# Minibinder recognition of a Citrus histidine-containing phosphotransfer protein

The target is a histidine-containing phosphotransfer protein from Citrus, with the sequence: MVGTSLQQELNNFVRSLREQGILDHNFDTLSRIQNDQSPLFVTEVINLFTRDAENAITQARDSLQEPSVDYDKLIAAVHQLRGASSSIGGCRVALACRELRSAIDDKDKERCNEILQRIVEEYQTLHVNLAHILNLGRQILALQRGQHQA

The starting minibinder is: KKEREERRRRKSEKYFSLFLEILRIMYKTLKRLRERRGDEEEFKKLVKEFVKIFKDAIRIIKDDDDDDDDDDDDDFNDDLISFLRFFLRIIRRI

Predicted starting complex, target first:
């Protein structure tokens, strides 16, 4: 019974993120695929997204701090971040990645830095909320394991 | 136009859902093979085969970008390639 209540809390939280536009429908599709036989699927995807996004942001930041910006490397980092963000439903981050790609095409370093700062901010918002989803998921799994041990 | 956007949304949703289901099956299969500590060579071979399948899908999608289809299909293909590349990284980390 408590596991059902936690599941409802998770569903309500995700719905709130959808209403705020922090997540889009891709996250719902991702969540519907997880089942009892693959109970950590969403967790694994979120964890990989977090690692890939932080690596891409670091690479983008480092590329822009070089005296001579390697825009090809910056494009690769932005493309990786856009793909990961879109796949998890991080539509605000993905949109900002498209804007950064436009600034890269213009070789506008100042605009690239401004948009990258917005990407970092949108990522942090997304990251905090995904961390809460993971925390609720861990609590649900722990209750399921406790019920089995009885 | 709204009808065009909704049709593209449904198409993207179908392909995204299909690739996610394929990824889930691959994830389950690879995790079970890894947990049994069976044939490490078979595990590595299977991972390479999955990687090849996803890379071939990306190449096929990129070749379709040379068609005379409208610009909306180009954006859809770019999104699909982005999804496939992310999922490829999930497979490689198993």

All structures and binding effects described here come from computation, not from experiment.

Round 1. The mutation R9Q, in binder helix 1, scores about level with the starting design, which remains the reference, the best design so far. Neither arginine nor glutamine makes a steady contact with the target. A few contacts lapse elsewhere, but the charge at this position appears to matter little.

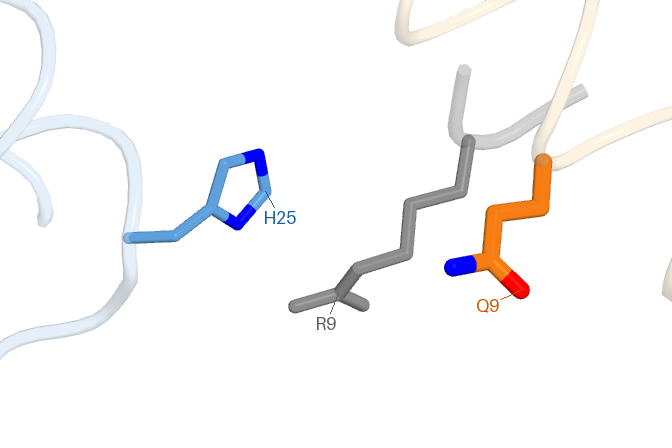
R9Q near target His25, with the old side chain in gray, the new one in orange and target residues in blue. Dashes in these pictures mark polar contacts in a single prediction; some don't hold up in repeat predictions, and the text doesn't count them.

Round 2. D79R, in helix 3, is disfavored by the calculation. Binder Asp79 forms salt bridges with target Arg82 and Arg98, whereas the mutant has no reliable docked position. Reversing the charge probably turns attraction to this basic patch into repulsion.

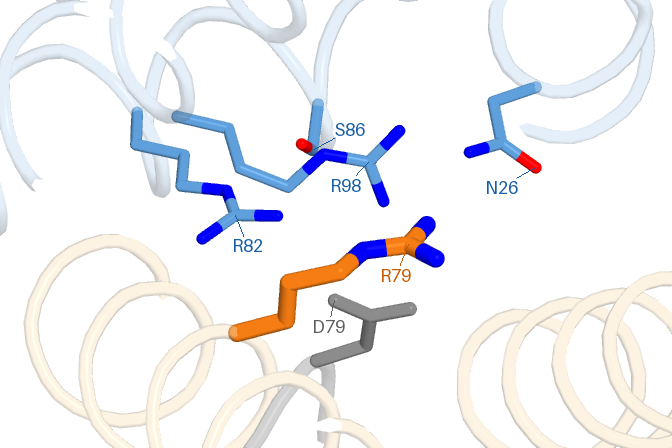
D79R with target Asn26, Arg82, Ser86 and Arg98.

Round 3. F86A, also in helix 3, is inferior by the score. Binder Phe86 rests in a largely nonpolar pocket formed by target Val45, Leu48, Phe49, Ala84 and Ser87. The alanine variant cannot be placed with confidence, plausibly because a methyl group leaves most of that pocket empty.

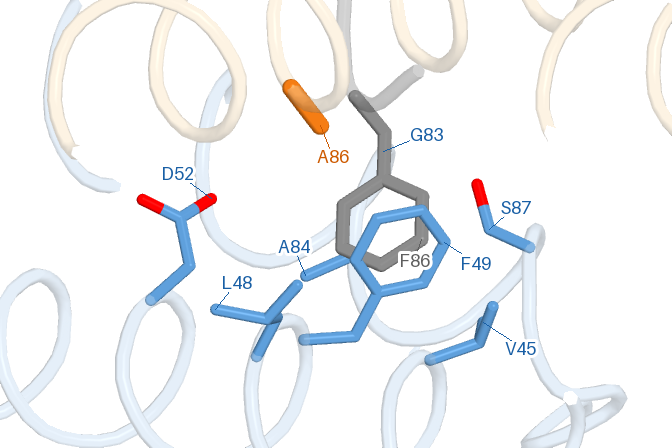
F86A amid target Val45, Leu48, Phe49, Asp52, Gly83, Ala84 and Ser87.

Round 4. With E13Q in helix 1, the score is essentially unchanged and the reference stands. Binder Glu13 lies against target His25, while glutamine only grazes target Asn26. Elsewhere, helix 1 loses some contacts and helix 3 gains others. The negative charge seems dispensable when a polar side chain of similar shape takes its place.

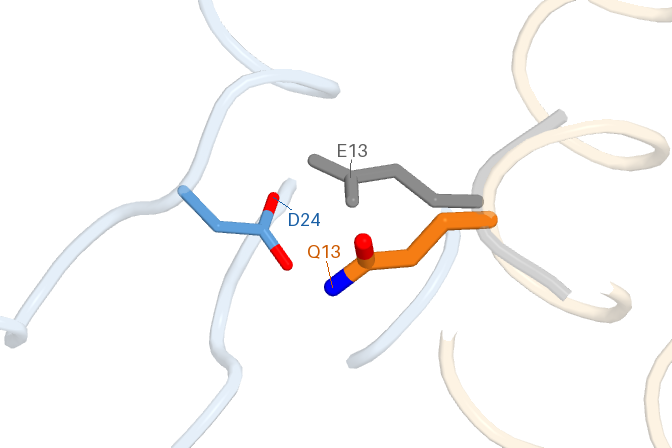
E13Q near target Asp24, with the old binder superimposed on the new pose.

Round 5. The calculation disfavors Y27K, in helix 1. Binder Tyr27 leans on target Phe41 and Glu44, and with lysine the binding geometry becomes uncertain. Although lysine could in principle pair with the glutamate, the broad aromatic face beside Phe41 appears to be worth more.

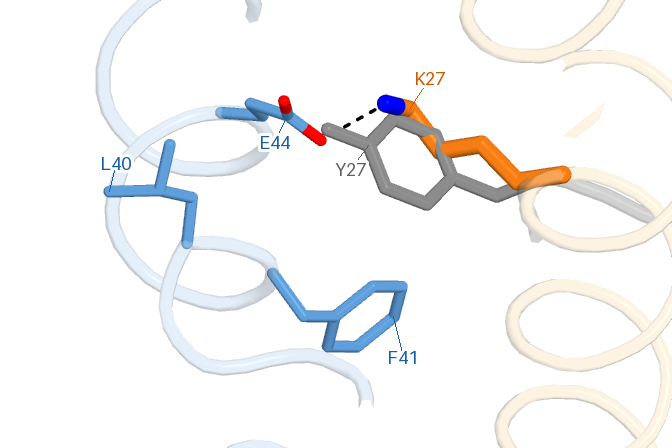
Y27K with target Leu40, Phe41 and Glu44.

Round 6. F86W proves inferior to the reference by the score. No dependable complex emerges to replace the fit of binder Phe86 against target Val45, Leu48 and Phe49. Tryptophan is aromatic too, but its larger ring system may overfill the pocket. Taken with alanine, it suggests a site selective for size and shape.

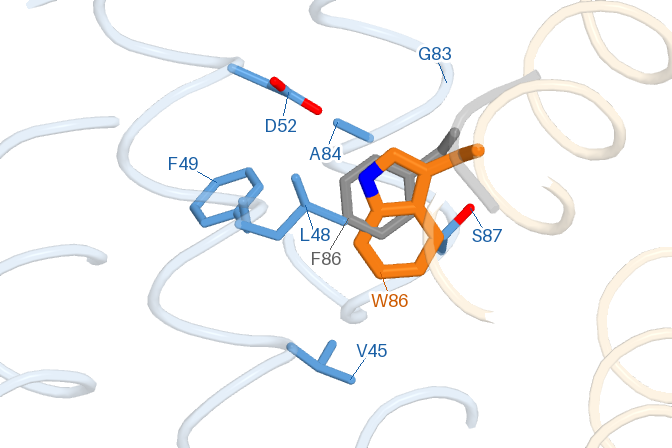
F86W amid target Val45, Leu48, Phe49, Asp52, Gly83, Ala84 and Ser87.

Round 7. D78E and S82L, made together in helix 3, are favored by the calculation and give the new reference. Binder Asp78 hardly reaches target Arg82, but the longer glutamate forms salt bridges with both Arg82 and Arg101. Binder Ser82 hydrogen-bonds to target His79, whereas leucine lies against His79 and Arg82. Better charge pairing and added nonpolar contact may both help, and their shares cannot be separated.

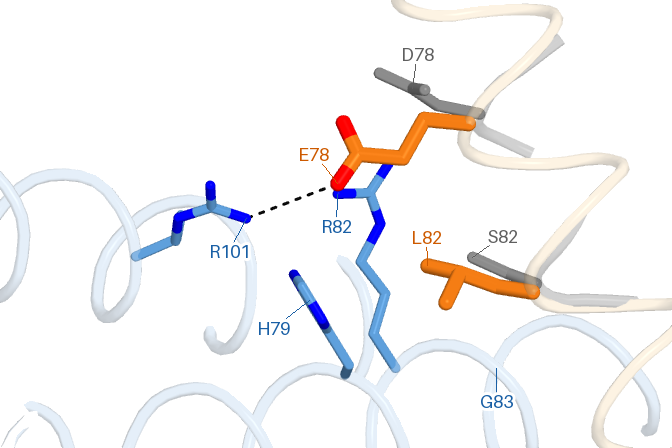
D78E and S82L with target His79, Arg82, Gly83 and Arg101.

Round 8. The helix 3 pair F83L and F86L is strongly disfavored by the calculation. In the reference, binder Phe83 covers target Ser86 and Ser87 while binder Phe86 fills the pocket, but the double mutant finds no convincing placement. Leucine keeps the nonpolar character without the flat ring, so shape may be the problem, though neither mutation can be blamed alone.

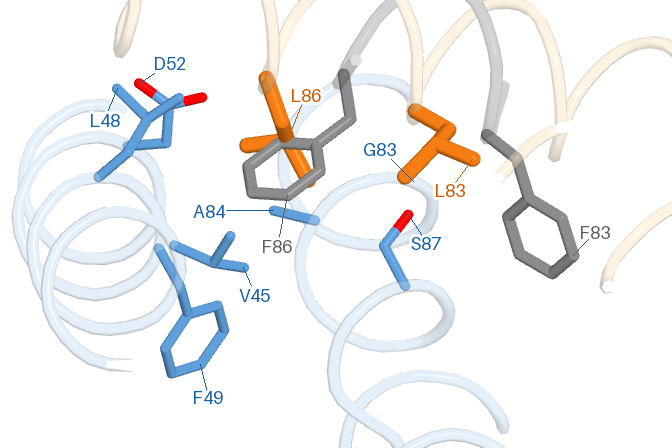
F83L and F86L, superimposed on the earlier design's pose, with target Val45, Leu48, Phe49, Asp52, Gly83, Ala84 and Ser87.

Round 9. Combining L82N and F86Y in helix 3 yields a design far inferior by the score. Its docking is too uncertain to assign contacts. Asparagine may forfeit the nonpolar contact of binder Leu82 with target His79 and Arg82, and tyrosine would bring a hydroxyl into the pocket around target Val45 and Phe49. Either or both could account for the loss.

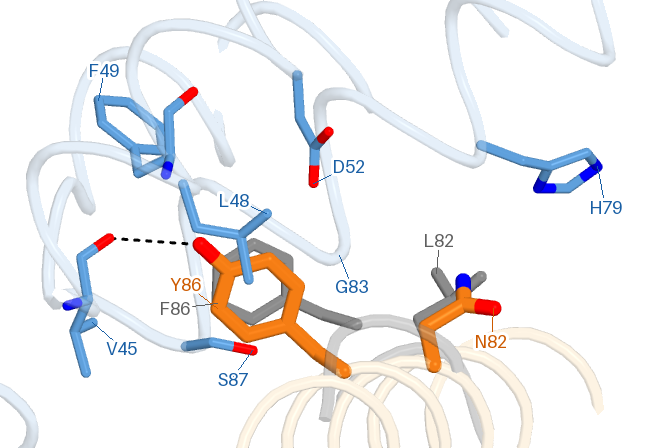
L82N and F86Y with target Val45, Leu48, Phe49, Asp52, His79, Gly83 and Ser87.

Round 10. F16H, in helix 1, is superior by the score and is carried forward. Like binder Phe16, histidine sits against target Asn26, Thr29 and Ser87, but it adds hydrogen bonds to Asn26 and to the backbone of Ser87. A flat ring bearing polar atoms seems better matched to this polar surface than a purely hydrocarbon one.

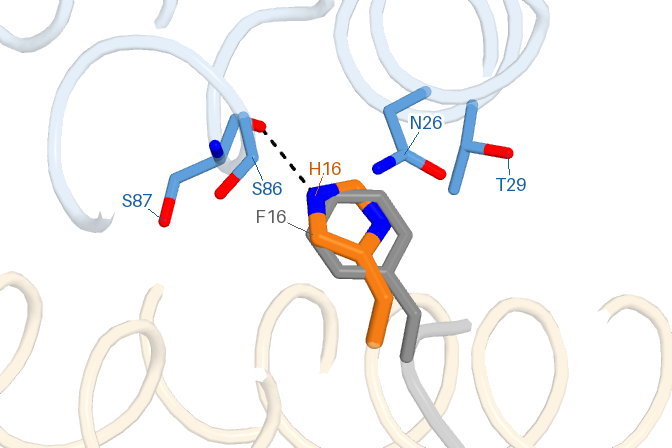
F16H with target Asn26, Thr29, Ser86 and Ser87.

Round 11. The calculation favors R93N, near the end of helix 3, and the reference takes it on. Binder Arg93 touches target Leu48 but holds its positive charge close to target Arg51. Asparagine gives up the Leu48 contact and hydrogen-bonds to Arg51, so a likely repulsion becomes an attraction.

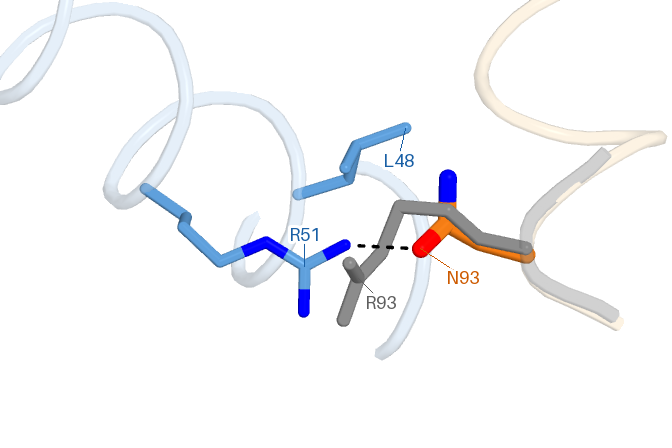
R93N with target Leu48 and Arg51.

Round 12. K31N in helix 1, together with L82N in helix 3, is heavily disfavored by the calculation. In the reference, binder Lys31 forms a salt bridge with target Glu44, and binder Leu82 rests on target His79 and Arg82. The mutant has no well-defined binding mode. L82N also appears in round 9, which casts suspicion on it, but it is not isolated in either case.

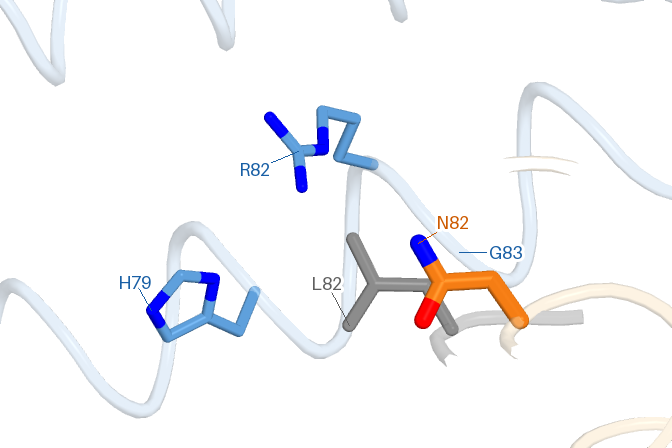
L82N with target His79, Arg82 and Gly83.

Round 13. E13V, in helix 1, is markedly inferior by the score. Valine touches target His25 just as binder Glu13 does, so the contacts do not explain the drop. Since glutamine is tolerated in round 4, lost charge is an unlikely cause. Valine's lack of polarity or its poor helix propensity may contribute.

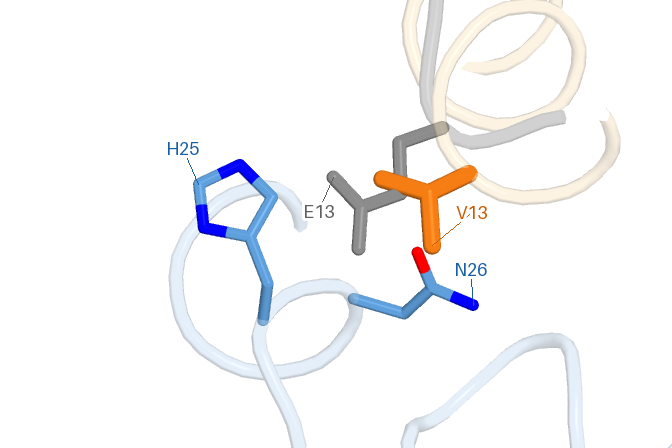
E13V with target His25 and Asn26.

Round 14. For H16R, in helix 1, the result is a design far inferior by the score. Binder His16 nestles against target Asn26, Thr29 and Ser87 and hydrogen-bonds to the Ser87 backbone. Arginine exchanges all this for a hydrogen bond to target Ser86, and binder Leu20 and Arg24 lose touch with target Phe41. The site appears to prefer a compact ring to a long, charged chain.

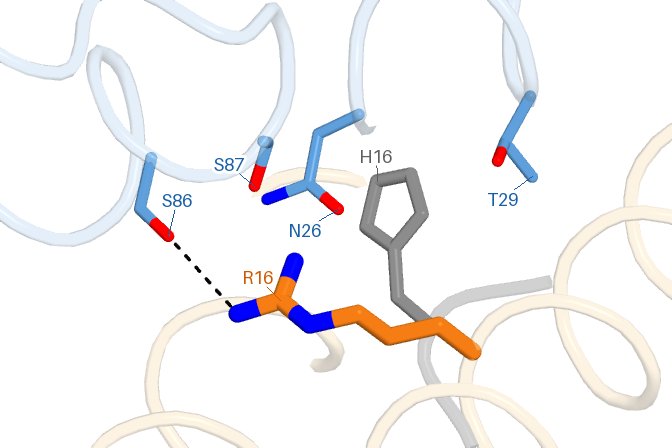
H16R with target Asn26, Thr29, Ser86 and Ser87.

Round 15. E13Y, in helix 1, is sharply disfavored by the calculation. Tyrosine keeps the contact of binder Glu13 with target His25 and extends to Asn26, yet binder His16 parts from target Thr29, and binder Arg24 from target Phe41. The ring may unsettle the helix's seating. Across the variants at position 13, a flexible polar side chain seems to fit best.

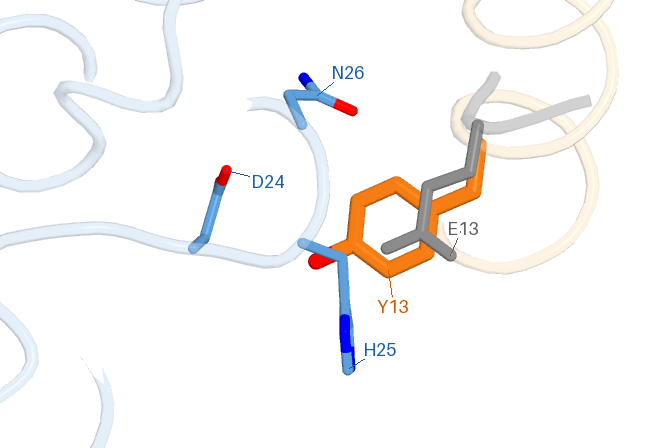
E13Y with target Asp24, His25 and Asn26.

Round 16. R24H, in helix 1, is favored by the calculation and becomes part of the reference. Histidine retains the contacts of binder Arg24 with target Ile33 and Phe41, and adds both packing and a hydrogen bond with Ser38 in a target loop. Nearby, binder Glu21 meets target Ile33, binder Lys28 shifts from target Gln37 to Ser38, and binder Leu23 leaves target Phe41. A polar ring plausibly suits this boundary between nonpolar and polar surface.

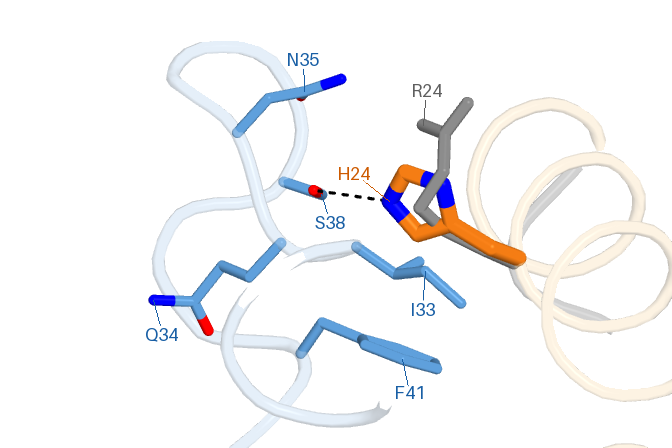
R24H with target Ile33, Gln34, Asn35, Ser38 and Phe41.

Round 17. The calculation is roughly indifferent to F83E, in helix 3, and the mutation is not kept. Glutamate lies on target Ser86 and Ser87 as binder Phe83 does, and adds a hydrogen bond to Ser86. However, binder His16 loses its hydrogen bonds and its contact with target Thr29, which may offset the gain. Position 83 does not seem to require a ring.

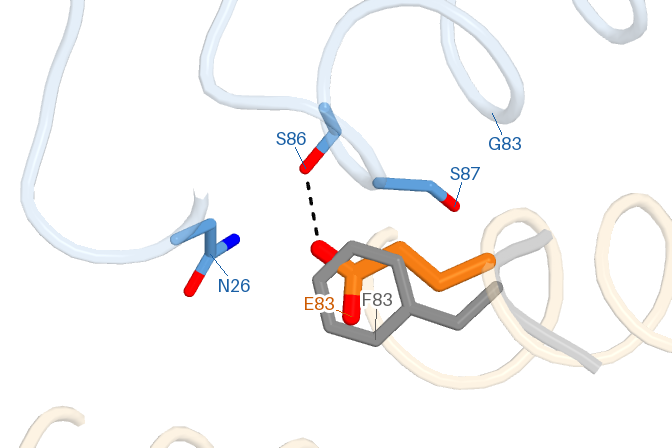
F83E with target Asn26, Gly83, Ser86 and Ser87.

The best design overall is that of round 16, carrying F16H, R24H, D78E, S82L and R93N. It is far superior to the start by the score, and its interface is predicted with confidence. Its sequence is: KKEREERRRRKSEKYHSLFLEILHIMYKTLKRLRERRGDEEEFKKLVKEFVKIFKDAIRIIKDDDDDDDDDDDDDFNEDLILFLRFFLRIIRNI

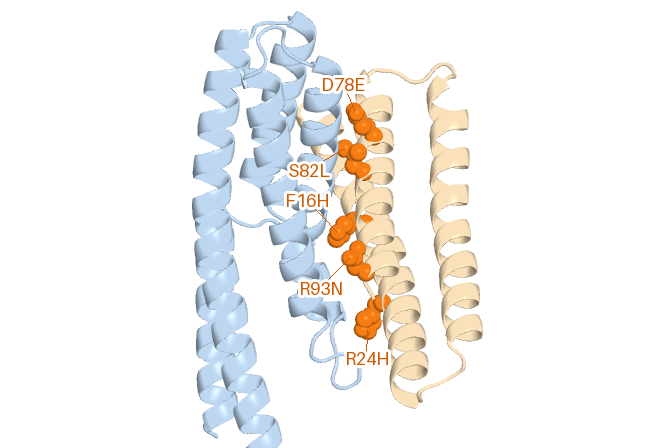
The final complex, with the target in pale blue, the binder in pale orange and side chains that differ from the start as orange spheres.

For this target, the predictions favor a nonpolar center flanked by well-matched polar groups. On binder helix 3, phenylalanine at 86 fills the pocket at target Val45, Leu48 and Phe49, with binder Ile90 alongside. Acidic side chains at 78 and 79 face the basic patch around target Arg82 and Arg98, leucine at 82 covers target His79, and a neutral hydrogen-bonding residue at 93 meets target Arg51.

On binder helix 1, the predictions favor histidines at 16 and 24, which both pack and hydrogen-bond, the first at target Asn26 and Ser87 and the second at target Ser38. Binder Leu20 and Tyr27 supply nonpolar contact around target Phe41, and binder Lys31 pairs with target Glu44. Position 13 does best with glutamate or glutamine, while 9 and 83 allow some latitude.

The changes to avoid, on these predictions, are positive charge facing the target's arginines, a smaller or larger residue at binder position 86, long basic chains in place of the rings at 16 and 27, and valine or tyrosine at 13.